Researcher: The target is a bacterial response regulator, or possibly one domain of it: MIVEDELLLADHVTEAVHAMGLDPVGPVGTLEAAIALAETQHLDGALLDVRLRRGMRVYPVVEILWRRRIPFCFMTAYSDDQIEGMPAEAVLRKPLALPALHQAVQALLDQ

The starting antibody Fv, with heavy (HC) and light (LC) chains each numbered sequentially, is: VH: QVQLVESGGGLIQPGGSLRLSCAVSGFISIYDVMTWVRQAPGKGLEWVSVILLGIIINYADSVVGRFTISRDNSKNTLYLQMNSLRAEDTAVYYCASLTVDIKTKELYSYWGQGTLVTVSS VL: DIQMTQSPSTLSASVGDRVTITCRASQSIDGYLAWYQQKPGKAPKLLIYDASKLQSGVPSRFSGSGSGTEFTLTISSLQPDDFATYYCQQLYDVLRLTFGQGTKVDIK

The predicted pose of the binder on its target:
């Protein structure tokens, strides 16, 4: 599942996941849409932007993914202090280089 | 093996402040939920606070605005800062985790021994 | 807040009895429920997660069932080691991990 509200970045991540031979779910850019997918879809992993439009955080989606035991990784800006204290393997820093994105997706699937 | 050890409990006057610590040793999943749970003498378990991934935080209504959970990753230690303490906060405070094995879908729970906080005049 | 209500609050039973404890949620929690055992002076111990999945090392006389709003913990043949207090906990809203009030199982 891909949660990203910036259309160009969402398209970039989606195409990269598809190019790995995987079936992308989403992308979605709103909290409501992300919650609906997280509750209903069969998911092997998720890539989550930490912030959505209006400064809304993706954290309600994390709660659903946790109780379903679905692995996830955050996509975040370099200067986002909100991820301080998070394990480095749970975070993918923007700008998203293809090797780093590929490695993060592979790490999710290997769980 | 995972081990949780609470410290910082003691006797404090109403309106006082106290900081609890939970030292974490051993391997835990990056998806773990860390919690504070309290138990008043002769009473049941009451959930107090939660931290997920070190950043997603919530509190029980009975403590919100007075208690603050935090984590120091360099020391692998969880904290509970308790301000404006009341007699009703008197309890044994447990540090606990809900640990998820993503591969097996198993859930584990680890608990410390508890630390007593007594709020009395 | 998801409220968890256990019943009974206390029960007296003899070794060999079948014991049933119930837990009701104020809203559906699907199957995201845990059961804990606590003995005096000890931290709680996880017995059952996901309503019915037995934790490793827990005796097979313990079983859990239920979904939605109604859940049960059953001890098929009570043993001396089973005299303790039992708690349910909802794991649906993981950011507000509420417990039931507890059920004390005493020797009759």
């Amino acid at each position: 599942m891909i949660v990203e509200d910036e259309l160009l970045l969402a398209d970039h991540v989606t195409e990269a996941v598809h190019a790995m031979g995987l079936d992308p779910v989403g992308p979605v850019g709103t909290l409501e849409a992300a919650i609906a997918l997280a509750e209903t879809q069969h998911l092997d992993g998720a890539l989550l932007d930490v912030r959505l439009r209006r400064g809304m955080r993706v954290y309600p989606v994390v709660e659903i993914l946790w109780r379903r035991r679905i692995p996830f990784c955050f996509m975040t800006a370099y200067s986002d202090d909100q991820i301080e204290g998070m394990p480095a393997e749970a975070v993918l820093r923007k700008p998203l280089a293809l090797p780093a994105l590929h490695q993060a997706v592979q790490a999710l699937l290997d769980q | 093996q995972v081990q949780l050890v609470e410290s910082g409990g003691g006797l404090i006057q109403p309106g006082g402040s106290l900081r609890l610590s939970c030292a974490v040793s051993g391997f835990i999943s990056i998806y773990d939920v860390m919690t504070w749970v309290r138990q008043a003498p002769g009473k049941g378990l009451e959930w107090v606070s939660v931290i997920l991934l070190g950043i997603i935080i919530n509190y029980a209504d009975s403590v919100v605005g007075r208690f603050t959970i935090s984590r120091d990753n360099s020391k692998n230690t969880l904290y509970l800062q308790m301000n404006s303490l009341r007699a009703e906060d008197t309890a044994v405070y447990y540090c606990a985790s809900l640990t998820v094995d993503i591969k097996t879908k198993e859930l584990y729970s680890y608990w410390g021994q508890g630390t007593l906080v007594t709020v009395s005049s | 807040d998801i409220q968890m209500t256990q019943s009974p609050s206390t029960l007296s039973a003899s070794v060999g009895d079948r014991v049933t404890i119930t837990c009701r949620a104020s809203q559906s929690i699907d199957g995201y429920l845990a059961w804990y055992q606590q003995k005096p002076g000890k931290a709680p111990k996880l017995l059952i997660y996901d309503a019915s999945k037995l934790q490793s090392g827990v005796p097979s006389r313990f079983s859990g069932s239920g979904s939605g709003t109604e859940f049960t913990l059953t001890i098929s043949s009570l043993q001396p080691d089973d005299f303790a207090t039992y708690y349910c906990q909802q794991l649906y809203d993981v950011l507000r991990l509420t417990f039931g009030q507890g059920t004390k199982v005493d020797i009759k």

Modeller: All structures here are predicted, and every binding outcome is computed from them rather than measured.

Researcher: Does HC Gly54→Asn/HC Ile102→Phe leave the starting affinity intact?

Modeller: Predicted affinity actually increases. In CDR-H2, Gly54 only grazes target Gly85, whereas Asn hydrogen-bonds to its backbone. In CDR-H3, Phe102 keeps the isoleucine's contacts with target Arg69, Pro71 and Gln111 and adds Ile70, plausibly because a broad ring covers more of that surface. Either substitution could be responsible, and both carry forward in the best design so far.

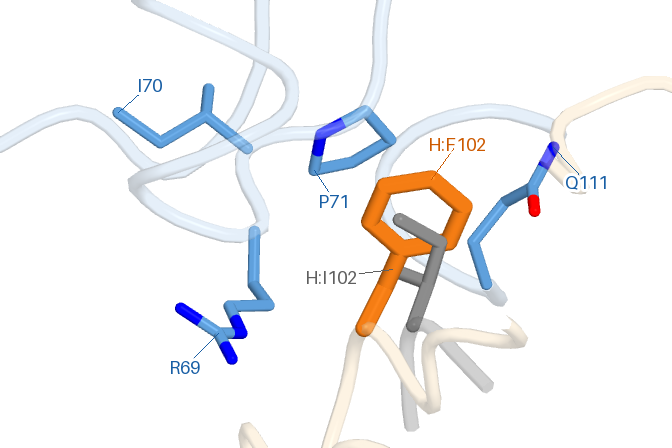
HC Ile102→Phe beside target Arg69, Ile70, Pro71 and Gln111, with the old side chain gray, the new one orange and target residues blue. These views use one predicted model apiece and draw its polar contacts as dashes; the discussion ignores those that don't recur across predictions.

Researcher: With HC Leu52→Glu/LC Leu95→Arg added, would the binder hold on more firmly?

Modeller: No, less firmly in the model, so neither is kept. Arg95 in CDR-L3 turns a glancing contact with target Glu63 into a salt bridge. But HC Leu52 rests against target Trp66, and Glu finds no stable partner there. LC Tyr92 also loses a hydrogen bond to target Arg67. These losses may outweigh the new charge pair.

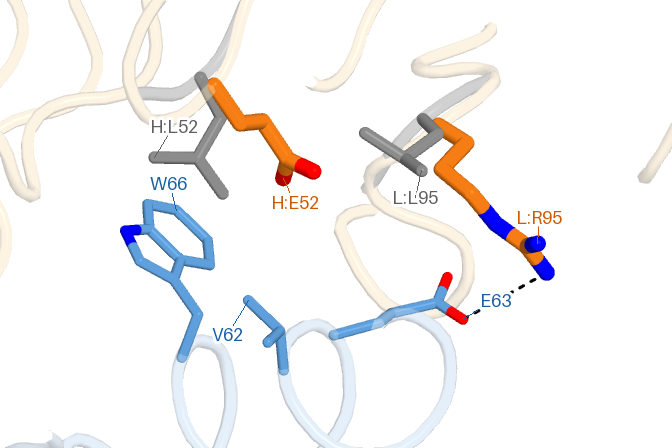
LC Leu95→Arg and HC Leu52→Glu with target Val62, Glu63 and Trp66.

Researcher: Should HC Ile56→Leu/LC Asp50→Pro count as a gain-of-binding variant?

Modeller: No, it is predicted to lose binding and is set aside. HC Leu56 lies against target Tyr59 and Val62 just as Ile does. The clearer change is in CDR-L2, where Asp50 forms a salt bridge with target Arg69 and uncharged proline hardly reaches it. That is the likelier cost, despite some new contacts elsewhere.

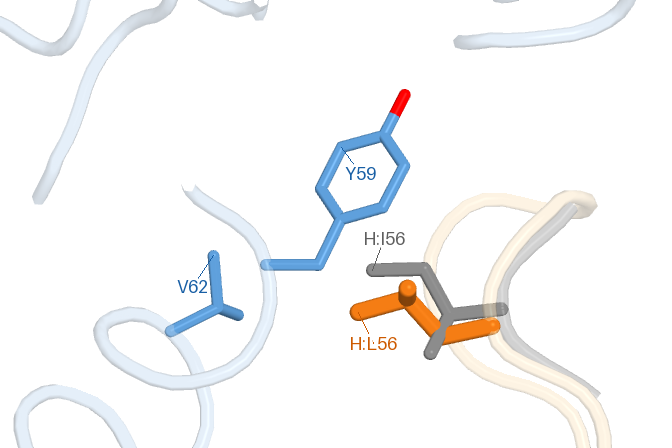
HC Ile56→Leu with target Tyr59 and Val62.

Researcher: Is HC Ile55→Val/LC Leu95→Phe predicted to strengthen or weaken binding?

Modeller: It is predicted to strengthen it, and becomes the best design so far. The smaller HC Val55 preserves contact with target Gly85 and Met86. LC Phe95 settles against target Glu63, which Leu only brushes, and neighbouring LC Val94 gains a backbone hydrogen bond to that glutamate. A closer fit of CDR-L3 against this target helix may contribute, although HC Leu52 eases off target Trp66.

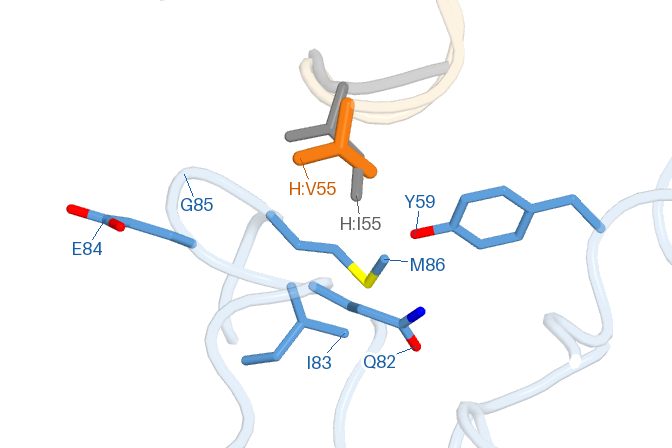
HC Ile55→Val with target Tyr59 and the Gln82 to Met86 stretch.

Researcher: Does HC Phe102→His/LC Tyr92→His favour binding or disfavour it?

Modeller: Neither, the prediction suggests, so the best design so far stands. HC His102 gives up target Ile70 but still covers Arg69, Pro71 and Gln111, and adds a hydrogen bond to Gln111. LC His92 reproduces the tyrosine's packing and hydrogen bonding with target Arg67. A smaller, polar ring seems able to do much the same job at both positions.

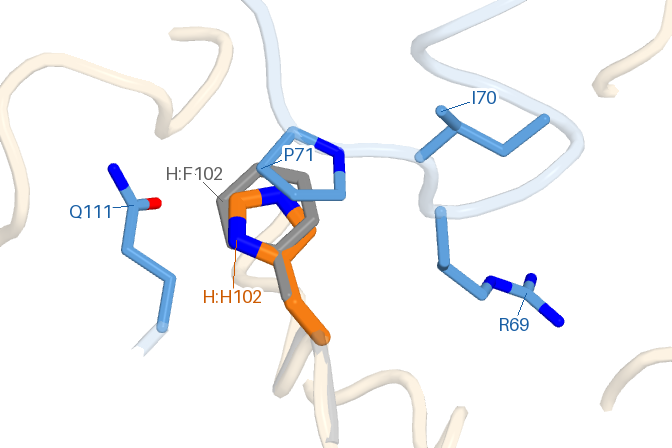
HC Phe102→His with target Arg69, Ile70, Pro71 and Gln111.

Researcher: Does affinity survive HC Val55→Ile/HC Phe102→Ile?

Modeller: Predicted affinity drops, so Val and Phe stay. Both substitutions restore starting residues. Ile55 contacts target Tyr59 and Met86 instead of Gly85 and Met86, while Ile102 lacks the ring's contact with target Ile70. Hydrogen bonds from HC Lys103 to the target Asp110 backbone and from LC Tyr92 to target Arg67 also go. At least one of the two reversals evidently matters.

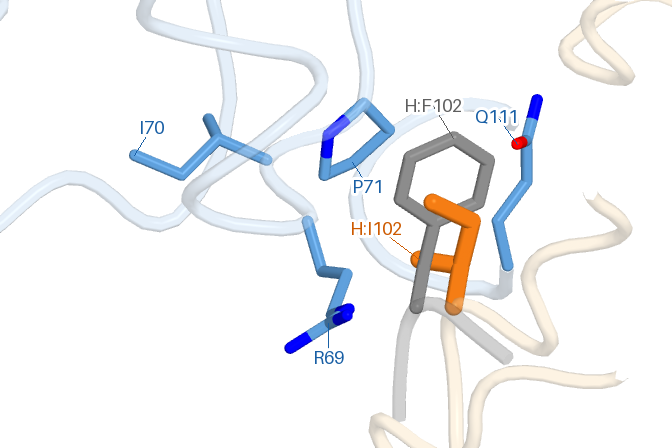
HC Phe102→Ile with target Arg69, Ile70, Pro71 and Gln111.

Researcher: Would HC Leu53→Tyr/LC Val94→Met give a firmer hold?

Modeller: No, the modelled hold is weaker, and the pair is dropped. HC Leu53 sits against a hydrophobic patch of target Phe72, Phe74 and Pro87. Tyr keeps the phenylalanines but loses the proline. Next door, HC Asn54 loses its bond to target Gly85 and HC Val55 shifts from target Met86 to Tyr59, suggesting that the bulkier ring displaces CDR-H2. LC Met94 retains valine's contacts with target Glu63 and Trp66.

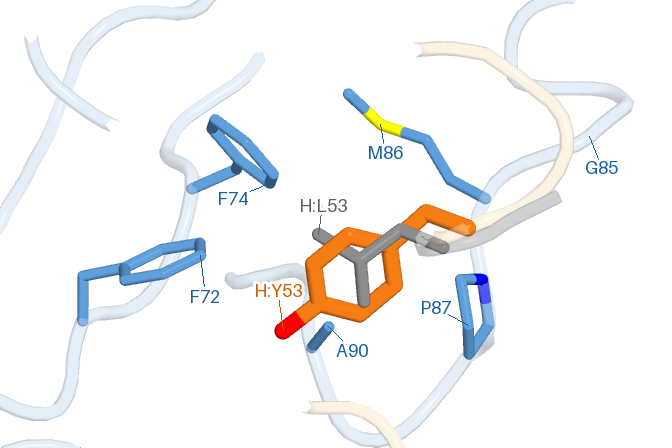
HC Leu53→Tyr with target Phe72, Phe74, Gly85, Met86, Pro87 and Ala90.

Researcher: Is HC Leu53→Phe/HC Phe102→Asn a gain-of-binding variant?

Modeller: No, it shows a large predicted loss and goes no further. Phe53 stays on target Phe72 and Phe74 but trades Pro87 for Met86. Asn102 hydrogen-bonds and packs with target Gln111, yet abandons Arg69, Ile70 and Pro71. Histidine makes a bond to Gln111 too while keeping most of that packing, so I infer that the bond cannot replace a ring's coverage. Phe53 may share the blame.

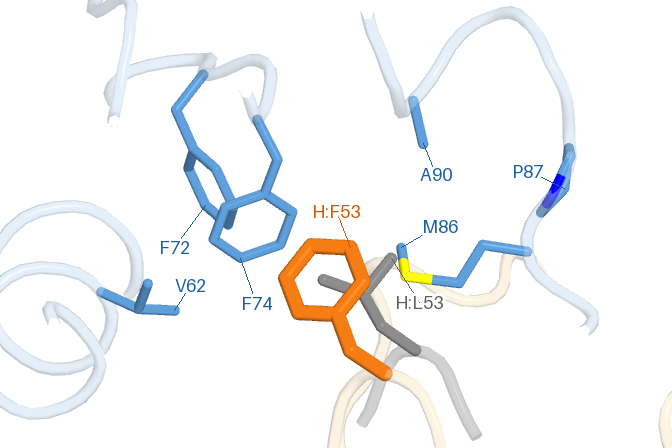
HC Leu53→Phe with target Val62, Phe72, Phe74, Met86, Pro87 and Ala90.

Researcher: Should we expect HC Phe102→Leu/LC Asp50→Arg to strengthen or weaken binding?

Modeller: It is predicted to weaken it sharply, so both are discarded. HC Leu102 retains target Arg69 and Gln111 but misses Ile70 and Pro71, so hydrophobicity alone seems insufficient there. LC Arg50 replaces the acidic partner of target Arg69 with a like charge, losing the salt bridge and making no lasting contact. Both substitutions strip support from the same target loop.

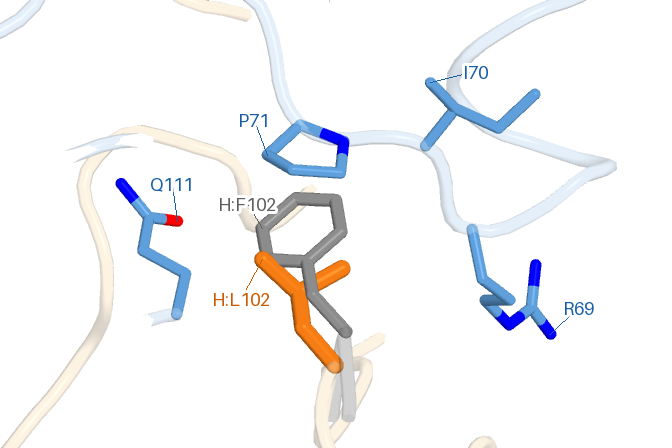
HC Phe102→Leu with target Arg69, Ile70, Pro71 and Gln111.

Researcher: Is binding favoured or disfavoured by HC Leu53→Ser/LC Tyr49→His?

Modeller: The prediction disfavours it, and neither carries forward. Small, polar HC Ser53 touches only target Phe74, leaving Phe72 and Pro87. HC Asn54 again loses its bond to target Gly85, and HC Ile30 comes away from target Glu89. Framework position LC 49 only skims target Arg69 as either Tyr or His, so the underfilled hydrophobic patch is the more probable cause.

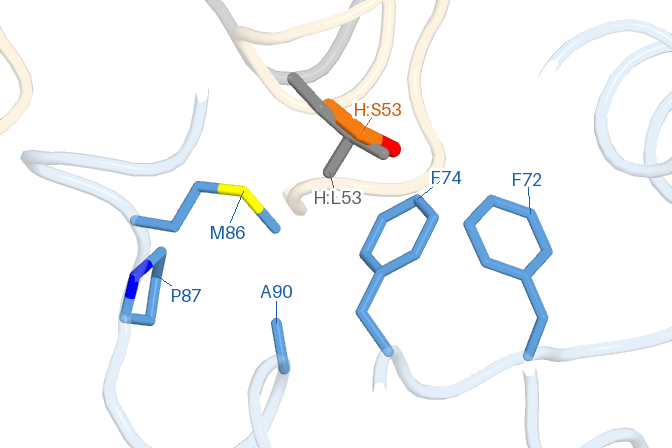
HC Leu53→Ser with target Phe72, Phe74, Met86, Pro87 and Ala90.

Researcher: Does HC Leu52→Asp/HC Leu53→Asn preserve affinity?

Modeller: No, predicted affinity falls steeply, and both leucines stay. Leu52 lightly touches target Val62 and Trp66, while Asp only grazes Val62. Asn53 forfeits target Phe72, Phe74 and Pro87 for a faint contact with Met86, and HC Asn54 loses its bond to target Gly85. Polar groups here would probably shed water to face a greasy surface that offers little in return.

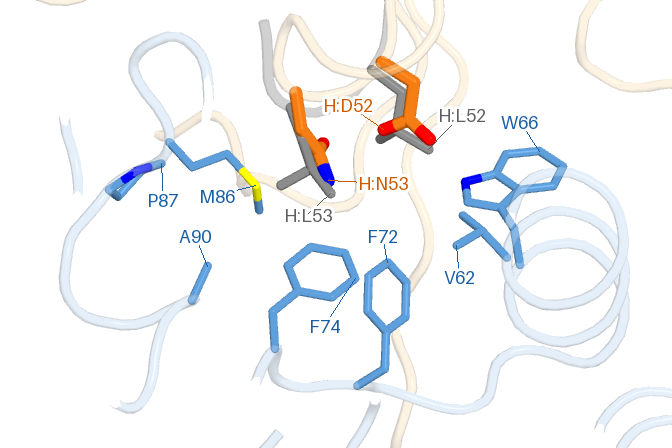
HC Leu53→Asn and HC Leu52→Asp with target Val62, Trp66, Phe72, Phe74, Met86, Pro87 and Ala90.

Researcher: Would the binder grip more firmly with HC Val100→Pro/LC Asp93→Arg?

Modeller: Yes, more firmly in the model, making this the best design so far. HC Pro100 lies against target Trp66 and Arg69 as Val does, and may stiffen CDR-H3. LC Asp93 places a negative charge near target Glu63. Arg scarcely contacts that glutamate, so any benefit there probably comes from relieving repulsion. LC Phe95 also gains a backbone hydrogen bond to it. The two substitutions' contributions can't be separated.

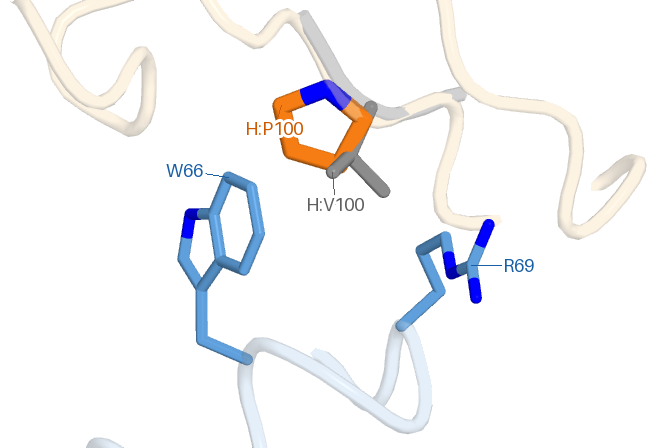
HC Val100→Pro with target Trp66 and Arg69.

Researcher: Does HC Val33→Arg/LC Val94→Tyr qualify as a gain of binding?

Modeller: No, it is a predicted loss, so both valines remain. Arg33 in CDR-H1 still leans on target Trp66. LC Tyr94 keeps that tryptophan and the backbone bond to target Glu63, and adds packing against Glu63. The contacts don't explain the decline, though extra bulk or a charge beside the tryptophan could be unwelcome.

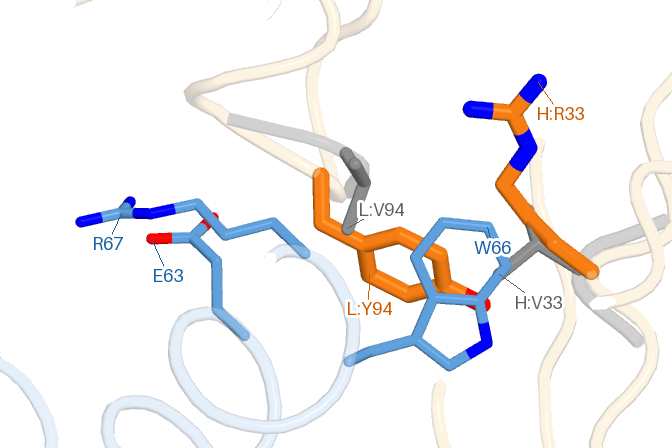
LC Val94→Tyr and HC Val33→Arg with target Glu63, Trp66 and Arg67.

Researcher: Which way is HC Tyr31→Leu/HC Lys105→Pro predicted to move binding?

Modeller: It is predicted to weaken it and is not adopted. Leu31 keeps its backbone bond to target Trp66 and its packing on Phe72. Without tyrosine's hydroxyl and reach, though, it loses the hydrogen bond to the target Phe72 backbone and the contact with Gln111. Pro105 still touches target Arg69 but loses lysine's hydrogen bonding to it, as fits a residue with no donor. Either loss could matter.

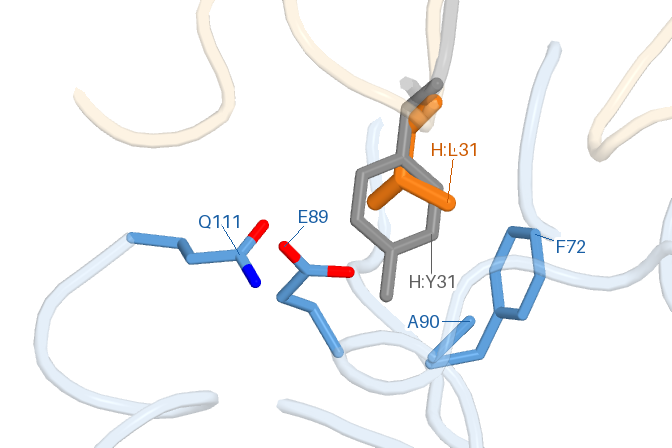
HC Tyr31→Leu with target Phe72, Glu89, Ala90 and Gln111.

Researcher: Does HC Ile56→Phe/HC Lys105→Asp help or hinder binding?

Modeller: Neither, it seems: predicted binding is about the same, and the best design so far is unchanged. Phe56 extends beyond target Tyr59 and Val62 to Val58 and Phe74, but HC Leu53 loses Phe74. Asp105 exchanges lysine's hydrogen bonding and packing with target Arg69 for a salt bridge. These look like trades that roughly cancel.

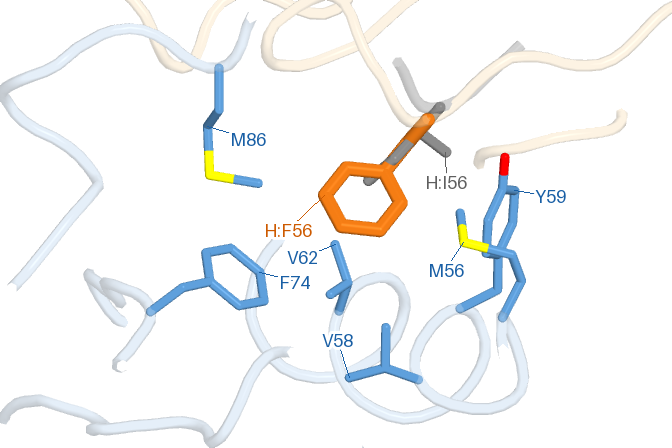
HC Ile56→Phe with target Met56, Val58, Tyr59, Val62, Phe74 and Met86.

Researcher: Does HC Val33→Phe/HC Val55→Leu leave affinity intact?

Modeller: No, computed affinity drops, and the pair is left out. Phe33 contacts target Trp66 as Val does, with no new partner. Leu55 keeps target Met86 but swaps Ile83 for Tyr59 and Phe74. HC Ile30 slips off target Ala90, and HC Lys103 stops packing against target Asp110. Larger side chains may nudge the binder out of position, though the contacts don't settle it.

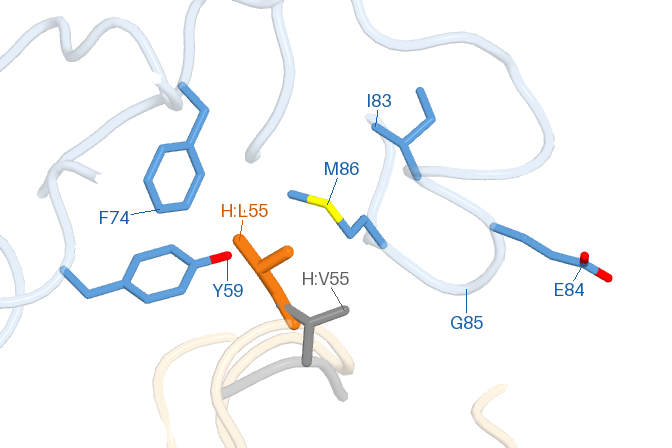
HC Val55→Leu with target Tyr59, Phe74, Ile83, Glu84, Gly85 and Met86.

Researcher: Which design is best overall?

Modeller: The one carrying HC Gly54→Asn/HC Ile55→Val/HC Val100→Pro/HC Ile102→Phe/LC Asp93→Arg/LC Leu95→Phe. It is predicted to bind far better than the start, with a confidently modelled interface. Its sequence is: VH: QVQLVESGGGLIQPGGSLRLSCAVSGFISIYDVMTWVRQAPGKGLEWVSVILLNVIINYADSVVGRFTISRDNSKNTLYLQMNSLRAEDTAVYYCASLTPDFKTKELYSYWGQGTLVTVSS VL: DIQMTQSPSTLSASVGDRVTITCRASQSIDGYLAWYQQKPGKAPKLLIYDASKLQSGVPSRFSGSGSGTEFTLTISSLQPDDFATYYCQQLYRVFRLTFGQGTKVDIK

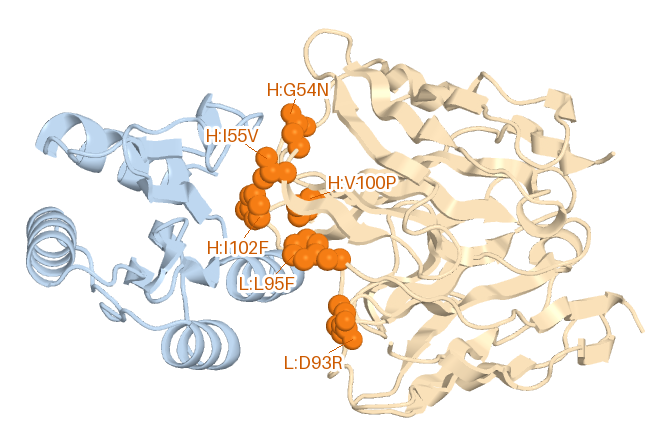
The whole final complex, with the target pale blue, the binder pale orange and side chains that differ from the start as orange spheres.

Researcher: What does this target want from a binder?

Modeller: Since the substitutions come in pairs, each preference is an inference. Around target Trp66, the predictions favour compact nonpolar residues: HC Val33, Leu52, Leu98, Pro100 and Leu107, and LC Val94. The target's Phe72, Phe74 and Pro87 patch suits leucine at HC 53, followed by Asn54 bonding to the target Gly85 backbone, a small Val55 and a hydrophobic residue at 56. HC Tyr31 supplies a hydroxyl for the target Phe72 backbone.

Along target Arg69 to Pro71, the predictions favour a flat ring at HC 102, Phe or perhaps His, with LC Asp50 and a polar partner at HC 105 engaging Arg69. Target Arg67 accepts a hydrogen-bonding ring at LC 92, and Glu63 suits Phe at LC 95 with no acid at LC 93.

They argue against acids at HC 52, polar or aromatic replacements at HC 53, extra bulk at HC 33, HC 55 or LC 94, and giving up LC Asp50. Nor do they reward a new salt bridge or hydrogen bond that comes at the expense of hydrophobic packing.